Side-chain swaps in a minibinder against a metal-dependent transcriptional regulator

The target is a metal-dependent transcriptional regulator from Thomasclavelia saccharogumia.

Target sequence: MSLVTEKKYLRTIYQLSLQKKKIRQIDLALSLGYARSSISIMVKHLIKEDLIVIEDSFIFLTVKGMKIAKESLQVHQKVYGWLMNQGFLAFEASEYATKIADNFDEKFIKMLIEKNNTILSY

Starting binder sequence: SSPEERAALKARLAGMSIEELRAFIAEAKRERGELNRDYKAVVEEKNALKAKQGSLTPAEKARFFKRQPELLDEIWDKEDEIEDAKAALARKQ

A model of the two together, with the target as the first chain:
């Protein structure tokens, strides 16, 4: 299971928790559009890595999981903001920020943004 | 549960009265509660063993990482049953 996939799940759990008080596995499946088997495998992994706990069918982020989720969301927000500054429409920036944050590691994303911001600020 | 099993359940639920559906939902919620208590007990046993001996043996790890997903799967099955029964109930009201 890749670190990028792990971050996507944790970010999604965190975002759902801001909209809902409590989150079940089905909420995660519906939000991601993934098959039950995929959700079950990742939930097992996240429990094993002490990134989430489950109580009364509800998913909760641990302190460790929350840190990773918040950092992942921060990267997503930076990419979104950078794309908006490039002139993308809001829905385009949102879709592309998700694709970039989900498919590229943080080192690559930071390097891309920092170099282009320097150029644009010129 | 399989798509075939879930479809069969939906057909059964469609043939139930409002009172039968309410009873079905209540029983499914009770069973989910039992499964959640079982899951909690498994987690507590795992934590107690780690506290006693510092870490889990390979056999203990294998047992817990088999049992925990099995219980989560049963819990998800009950959640699906409750959702399907609530939908059937809503259609009759």
């Amino acid at each position: 299971m890749s670190l990028v996939t792990e971050k996507k799940y944790l970010r999604t759990i965190y975002q759902l928790s801001l909209q809902k008080k409590k989150i079940r596995q089905i909420d995660l499946a519906l939000s991601l559009g993934y098959a039950r088997s995929s959700i079950s495998i990742m939930v097992k992994h996240l429990i094993k890595e002490d990134l989430i706990v489950i109580e009364d069918s509800f998913i909760f982020l641990t302190v460790k999981g929350m840190k990773i989720a918040k950092e992942s969301l921060q990267v997503h927000q930076k990419v979104y903001g950078w794309l908006m500054n490039q002139g993308f429409l809001a829905f385009e920036a949102s879709e592309y920020a998700t694709k970039i944050a989900d498919n590229f590691d943080e080192k690559f994303i930071k390097m891309l943004i920092e170099k282009n911001n320097t150029i644009l600020s010129y | 549960s399989s798509p075939e099993e879930r479809a069969a359940l939906k057909a059964r639920l469609a043939g139930m009265s409002i009172e039968e559906l309410r009873a079905f939902i209540a029983e499914a919620k009770r069973e989910r509660g039992e499964l959640n208590r079982d899951y909690k007990a498994v987690v507590e046993e795992k934590n107690a063993l780690k506290a006693k001996q510092g870490s889990l043996t390979p056999a203990e790890k294998a047992r817990f990482f088999k049992r925990q997903p099995e219980l989560l799967d049963e819990i998800w099955d009950k959640e699906d049953e409750i959702e399907d029964a609530k939908a059937a109930l809503a259609r009759k009201q």

Every structure and outcome here comes from computed predictions of the interface, and none from measurement.

What do p.Arg32Tyr, p.Asn36Asp and p.Ile75Val do to the starting binder, our first reference? They are predicted to weaken binding. In the reference, binder Arg32 lies near the like-charged target Arg24, Asn36 rests on target Asp56 and hydrogen-bonds to target Ser57, and Ile75 grazes that serine. The mutant cannot be placed reliably on the target, so its contacts are unknown and no single swap can be blamed. The reference changes only when a mutant beats it, so these swaps are dropped.

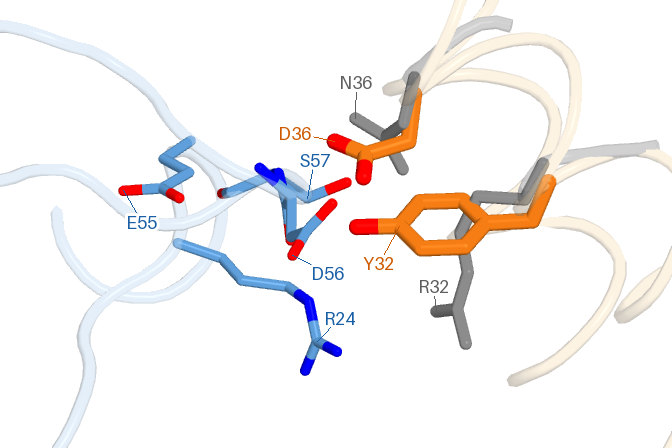
Binder p.Asn36Asp and p.Arg32Tyr are overlaid on the reference pose, with old side chains gray, new ones orange, and target Arg24, Glu55, Asp56 and Ser57 blue. The close-ups each come from a single predicted structure, whose polar contacts are dashed; the text goes by what most predictions agree on, which may be fewer bonds.

How does the pair p.Leu72Ile and p.Glu83Asp fare? The calculation disfavors it. On the binder's third helix, Leu72 sits against target Ile54, a strand residue, while Glu83 brushes target Ile26. No dependable complex emerges for the mutant. Isoleucine branches closer to the backbone and aspartate is shorter than glutamate, so shape or reach may matter even when chemical character is preserved.

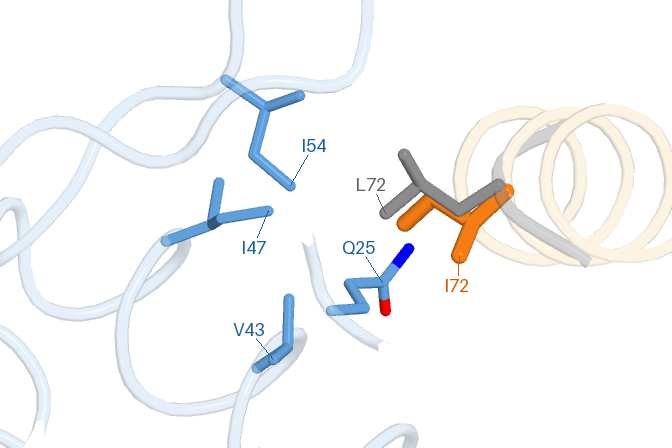
Binder p.Leu72Ile is shown on the reference pose with target Gln25, Val43, Ile47 and Ile54.

What follows from p.Asp77Met with p.Glu79Leu? This mutant is predicted to bind more weakly. Binder Asp77 forms a salt bridge with target Arg36, and binder Glu79 forms one with target Arg24 while hydrogen-bonding to target Ser57. The new arrangement is uncertain, but neither methionine nor leucine offers an arginine an opposite charge, which may explain the loss.

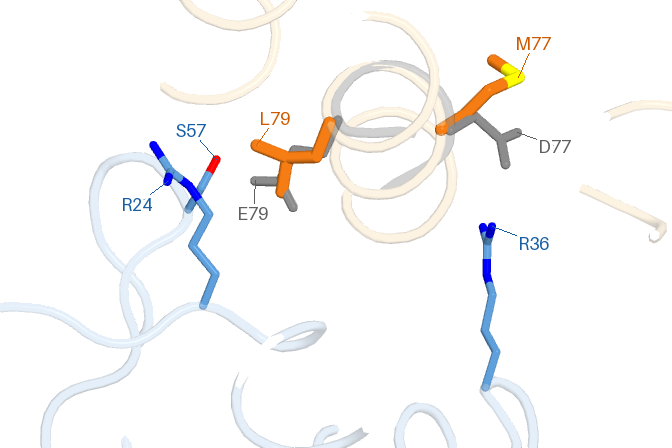
Binder p.Glu79Leu and p.Asp77Met appear on the reference pose with target Arg24, Arg36 and Ser57.

What happens with p.Tyr39Asp, p.Leu72Ile and p.Ile75Thr? The combination is predicted to be damaging. Binder Tyr39, on the second helix, lightly touches target Ile47 and Ile54, the latter also being the partner of binder Leu72. Aspartate would bring a charge to this nonpolar patch, and threonine makes binder position 75 smaller and more polar. Poorer hydrophobic cover is plausible, though there is no reliable pose to confirm it.

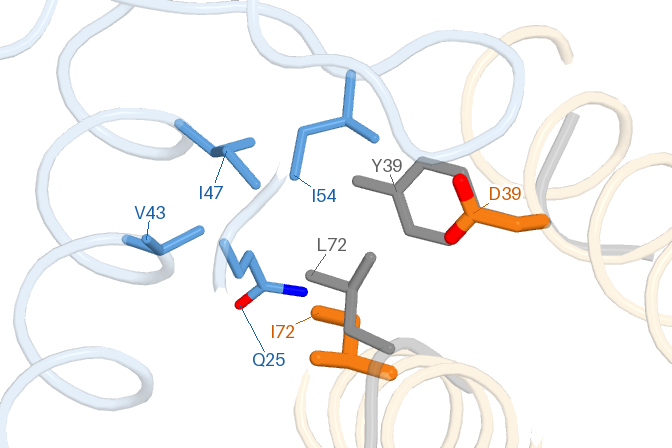
Binder p.Leu72Ile and p.Tyr39Asp are overlaid on the reference near target Gln25, Val43, Ile47 and Ile54.

How do p.Arg6Gln and p.Trp76Phe affect the design? They are predicted to strengthen binding, and this mutant becomes the reference. Binder position 6, on the first helix, has no lasting target contact with either residue. Binder Trp76 lies against target Gln25, Ile26, Ala29, Arg36 and Ile39, and the smaller phenylalanine keeps all but Ala29.

Elsewhere, binder Arg32 now leans on target Arg24, Asn36 settles against target Ser57, and Asp73 gains a hydrogen bond to target Ser40. Binder Phe65 leaves target Lys48, and Glu79 loses its salt bridge to target Arg24 and hydrogen bond to target Ser57. The smaller ring may let the helices seat better, although neither swap is tested alone.

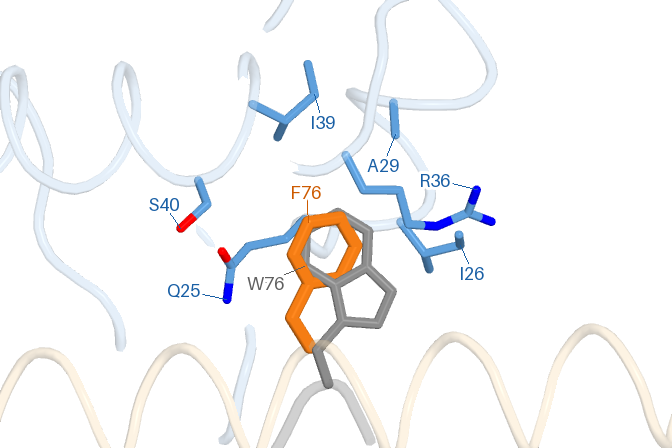
Binder p.Trp76Phe is shown among target Gln25, Ile26, Ala29, Arg36, Ile39 and Ser40.

What comes of p.Arg32Gln, p.Leu72Phe and p.Glu79Gln? By the model, this mutant is much less likely to bind than the new reference. Binder Glu79 now lies against target Arg24 and Ile26 and hydrogen-bonds to the backbone of target Gln25 and Ile26. The swaps remove its charge and that of binder Arg32, and phenylalanine may crowd target Ile54. Without a trustworthy pose, the cause remains open.

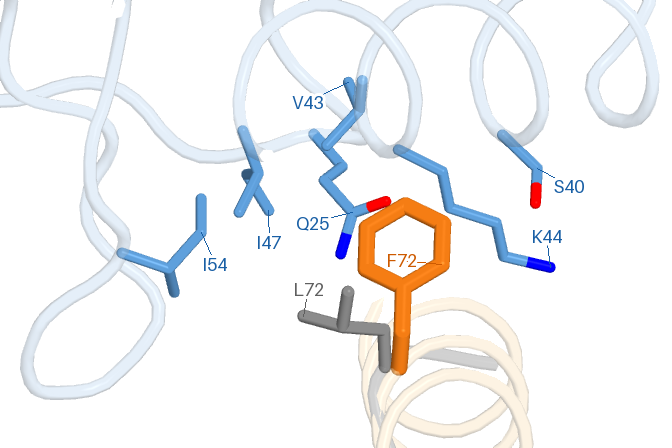
Binder p.Leu72Phe appears on the reference pose with target residues including Val43, Lys44, Ile47 and Ile54.

Where does p.Asn36Asp with p.Lys52Glu lead? Predicted binding falls steeply. Binder Asn36 touches the target loop at Asp56 and Ser57, hydrogen-bonding to the serine's side chain and backbone, whereas binder Lys52 has no steady partner on the target. Both swaps make the second helix more negative, but aspartate can still accept hydrogen bonds. The mutant's placement is unresolved, and the contacts do not explain so large a loss.

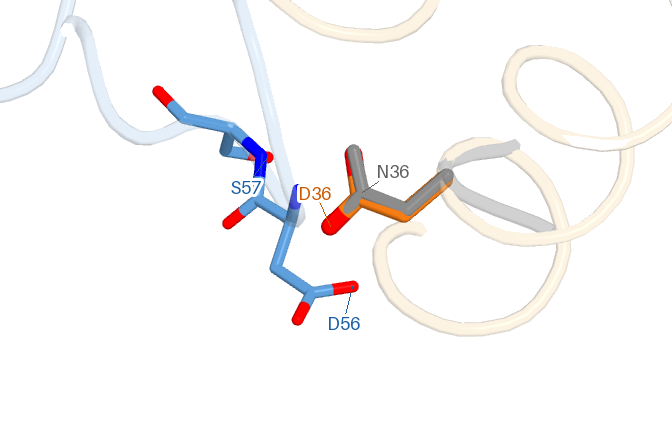
Binder p.Asn36Asp is overlaid on the reference beside target Asp56 and Ser57.

What is the effect of p.Asn36Leu, p.Glu79Arg and p.Asp80Tyr? They are strongly disfavored by the calculation, which finds no convincing complex. Leucine's side chain cannot reproduce the hydrogen bonds from binder Asn36 to target Ser57, and tyrosine cannot replace the salt bridge from binder Asp80 to target Arg36. Binder Arg79 would also put a positive charge beside target Arg24. Any of these could contribute.

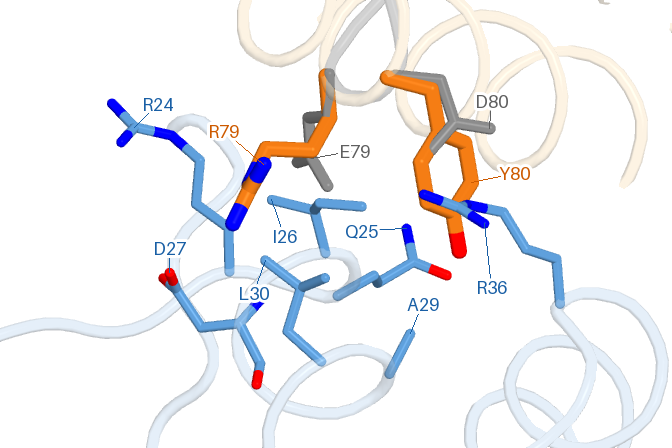
Binder p.Glu79Arg and p.Asp80Tyr appear on the reference pose with target residues including Arg24, Ile26 and Arg36.

How does the binder respond to p.Leu72His and p.Phe76Asn? It is predicted to bind far more weakly. In the reference, binder Leu72 covers target Ile54, and Phe76 nestles among target Gln25, Ile26, Arg36 and Ile39. The new contacts cannot be read with confidence, but both replacements are polar and probably suit the target's isoleucines poorly.

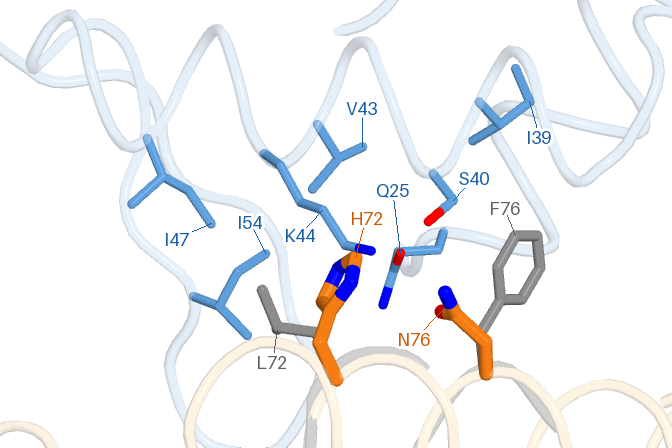
Binder p.Phe76Asn and p.Leu72His are overlaid on the reference with target residues including Gln25, Ile39 and Ile54.

What about p.Arg32Glu together with p.Phe76Tyr? This pair is predicted to be severely damaging. Glutamate at binder position 32 might be expected to attract target Arg24, where arginine carries a like charge, yet the mutant has no well-defined bound position. Perhaps the packing between the arginines is useful, or the tyrosine hydroxyl fits poorly where binder Phe76 meets target Ile39 and its neighbours.

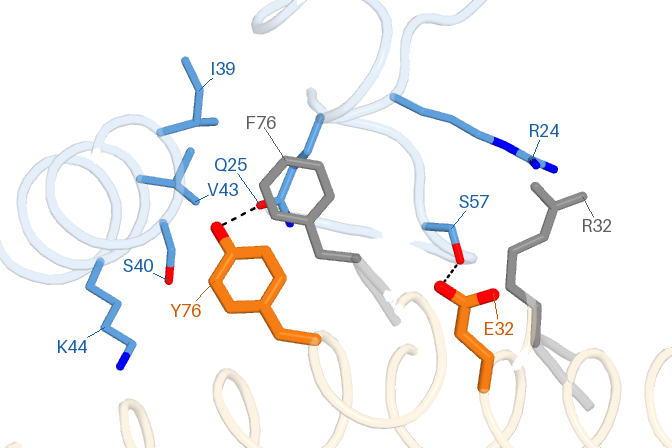
Binder p.Phe76Tyr and p.Arg32Glu are shown with target residues including Arg24, Gln25, Ile39 and Ser40.

How do p.Arg32Gln, p.Phe76Tyr and p.Glu83Lys work out? The model makes binding much less likely. Binder Glu83 rests on target Ile26 and Leu30 in the reference, and lysine reverses its charge. Like the previous mutant, this one lacks a reliable pose, removes the arginine lying against target Arg24 and adds a hydroxyl to binder Phe76. Those shared changes are suspects, but their effects cannot be separated.

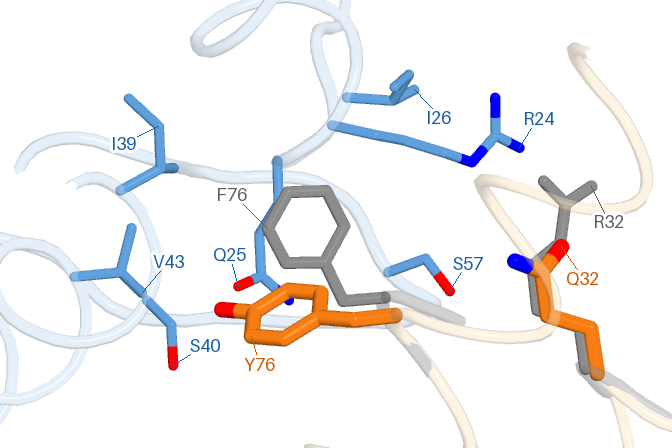
Binder p.Phe76Tyr and p.Arg32Gln appear on the reference pose with target residues including Arg24, Ile26 and Ile39.

What results from p.Asn36Asp and p.Asp73Thr? They are predicted to weaken binding greatly. Binder Asp73 hydrogen-bonds to target Ser40 and forms a salt bridge with target Lys44. Threonine has no charge and is less suited to a helix, so it may loosen this attachment. With the mutant's position uncertain, the part played by binder Asp36 at the target loop is unknown.

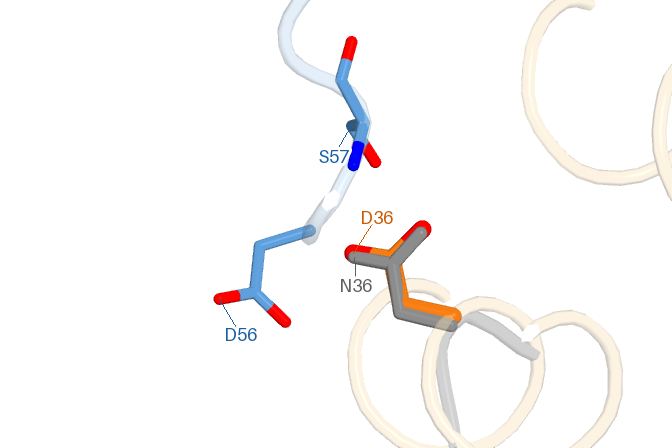
Binder p.Asn36Asp is drawn on the reference pose with target Asp56 and Ser57.

What does the calculation make of p.Arg32Tyr and p.Glu79Pro? It disfavors them heavily and cannot settle on a complex. Both original binder residues touch target Arg24, and Glu79 also bonds to the backbone of target Gln25 and Ile26. Proline cannot supply those side-chain hydrogen bonds and may distort the binder's third helix, though the tyrosine could share responsibility.

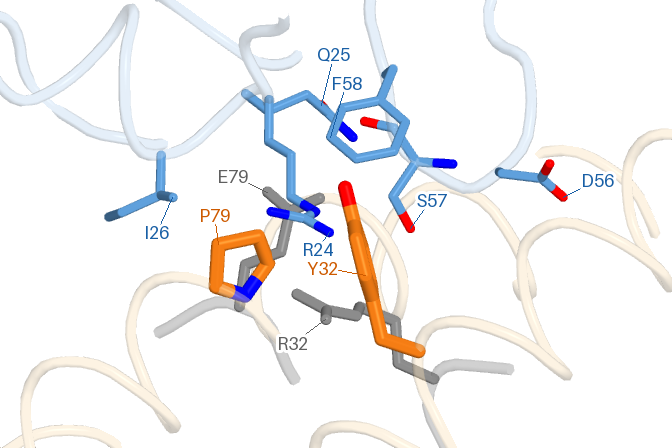
Binder p.Glu79Pro and p.Arg32Tyr are overlaid on the reference with target residues including Arg24, Gln25, Ile26 and Ser57.

How does a mutant carrying p.Leu72His, p.Asp73Ser and p.Glu79Arg compare? Much weaker binding is predicted. Along the binder's third helix, it gives up the leucine against target Ile54, the acid paired with target Lys44 and the acid bonded to the backbone of target Gln25 and Ile26. No replacement contacts can be assigned, but disturbing all these attachments plausibly undermines the whole face.

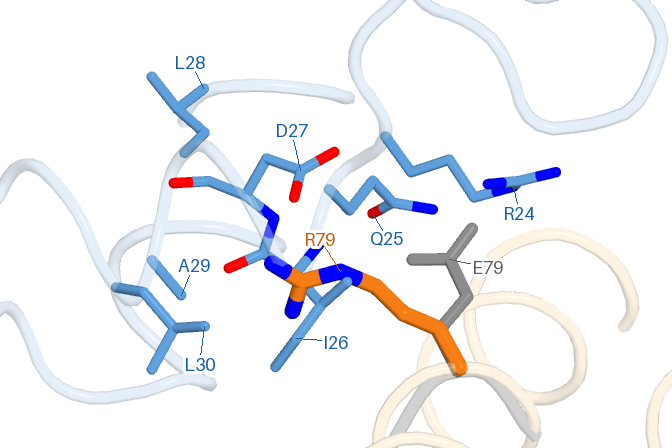
Binder p.Glu79Arg appears on the reference pose with the target stretch from Arg24 to Leu30.

What happens with p.Gln6Arg, p.Asn36Asp and p.Pro69Ser? This mutant is predicted to bind far more tightly and becomes the reference. Binder position 6 regains its arginine, still without steady target contact. Binder Asp36 keeps the hydrogen bonds to target Ser57, though no longer the packing there, and stays against target Asp56 despite their like charges. Binder Ser69 touches target Lys44, as proline did. Meanwhile, binder Phe65 gains contact with target Lys44 and Lys48, and the backbone of binder Leu72 hydrogen-bonds to target Gln25.

Removing proline may let the third helix lie more favorably along the target, but no mutant isolates that swap. Binder Asp36 also occurs in earlier, disfavored mutants, which shows the risk of judging one swap from a combination.

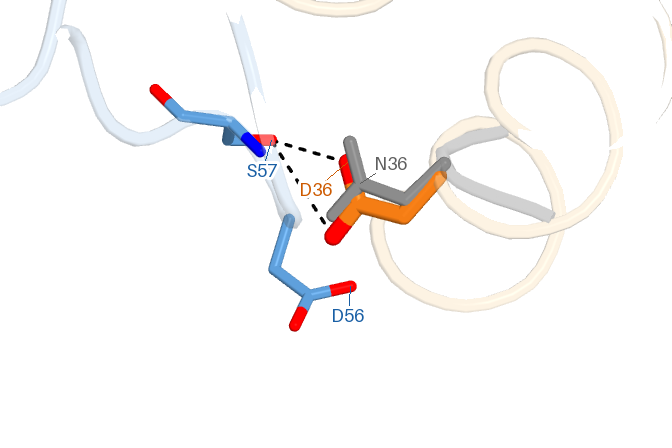
Binder p.Asn36Asp is shown beside target Asp56 and Ser57.

What do p.Ile75Tyr and p.Phe76Asp do to this reference? They are predicted to be highly damaging. Binder Ile75 lies against target Ser57, where tyrosine may be too bulky. Aspartate at binder position 76 could in principle attract target Arg36, but it sacrifices the ring that covers target Ile26 and Ile39. Lost packing is a likely cause, although no credible pose shows it.

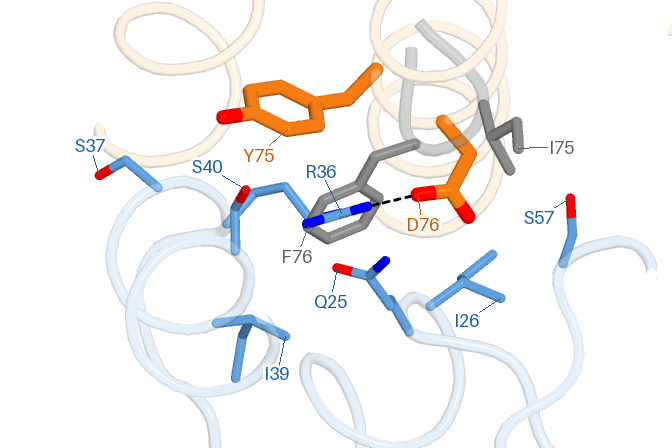
Binder p.Phe76Asp and p.Ile75Tyr appear with target residues including Ile26, Arg36, Ile39 and Ser57.

How do p.Asp36Gly, p.Tyr39His and p.Phe65Ile fare? By the model, the mutant is far less likely to bind, so the reference stands. Glycine has no side chain to bond with target Ser57 and tends to destabilize helices. Histidine offers target Ile54 a smaller, more polar ring than binder Tyr39, and isoleucine lacks the flat face that binder Phe65 offers target Lys44 and Lys48. Each may contribute, but the bound geometry is undetermined.

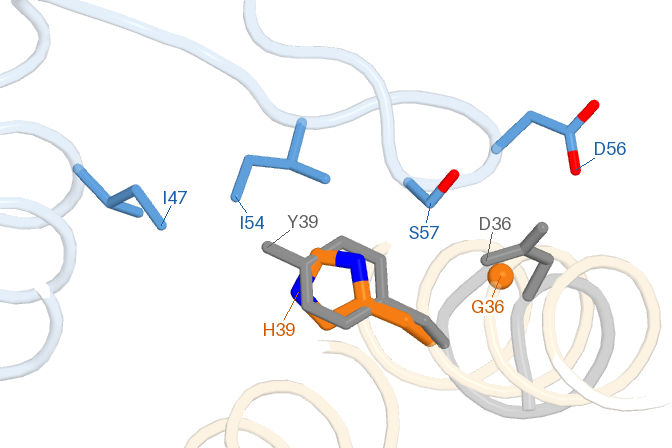
Binder p.Asp36Gly and p.Tyr39His are shown with target Ile47, Ile54, Asp56 and Ser57.

The best design overall carries p.Asn36Asp, p.Pro69Ser and p.Trp76Phe relative to the start. It is predicted to bind far more tightly than the starting binder, and its interface is modelled with confidence.

Final binder sequence: SSPEERAALKARLAGMSIEELRAFIAEAKRERGELDRDYKAVVEEKNALKAKQGSLTPAEKARFFKRQSELLDEIFDKEDEIEDAKAALARKQ

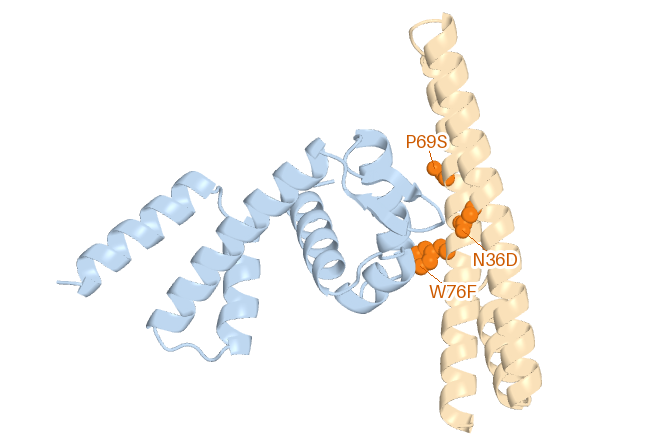
The whole final complex shows the target in pale blue and the binder in pale orange, with side chains that differ from the start as orange spheres.

For this target, the predictions favor a binder whose third helix presents a closely fitted hydrophobic centre. Binder Phe76 meets target Gln25, Ile26, Arg36 and Ile39, while Leu72, helped by Tyr39 from the second helix, covers target Ile54. Binder Ile75 rests on target Ser57, Phe65 lies against target Lys44 and Lys48, and the favored design has serine in place of proline at position 69.

Around that centre, the predictions favor acidic side chains. Binder Asp73 engages target Ser40 and Lys44, binder Asp77 and Asp80 pair with target Arg36, and binder Glu79 bonds to the backbone of target Gln25 and Ile26. A short hydrogen-bond acceptor at binder position 36 suits target Ser57. Binder Glu83 stays against target Ile26, and Arg32 stays against target Arg24 despite the like charge.

The calculation disfavors mutants that put polar groups at binder position 76, reshape Leu72, remove or reverse the third helix's interface acids, or introduce proline or glycine at helical contact positions. Because the swaps always come in groups, these preferences are firmer as a pattern than for any single residue.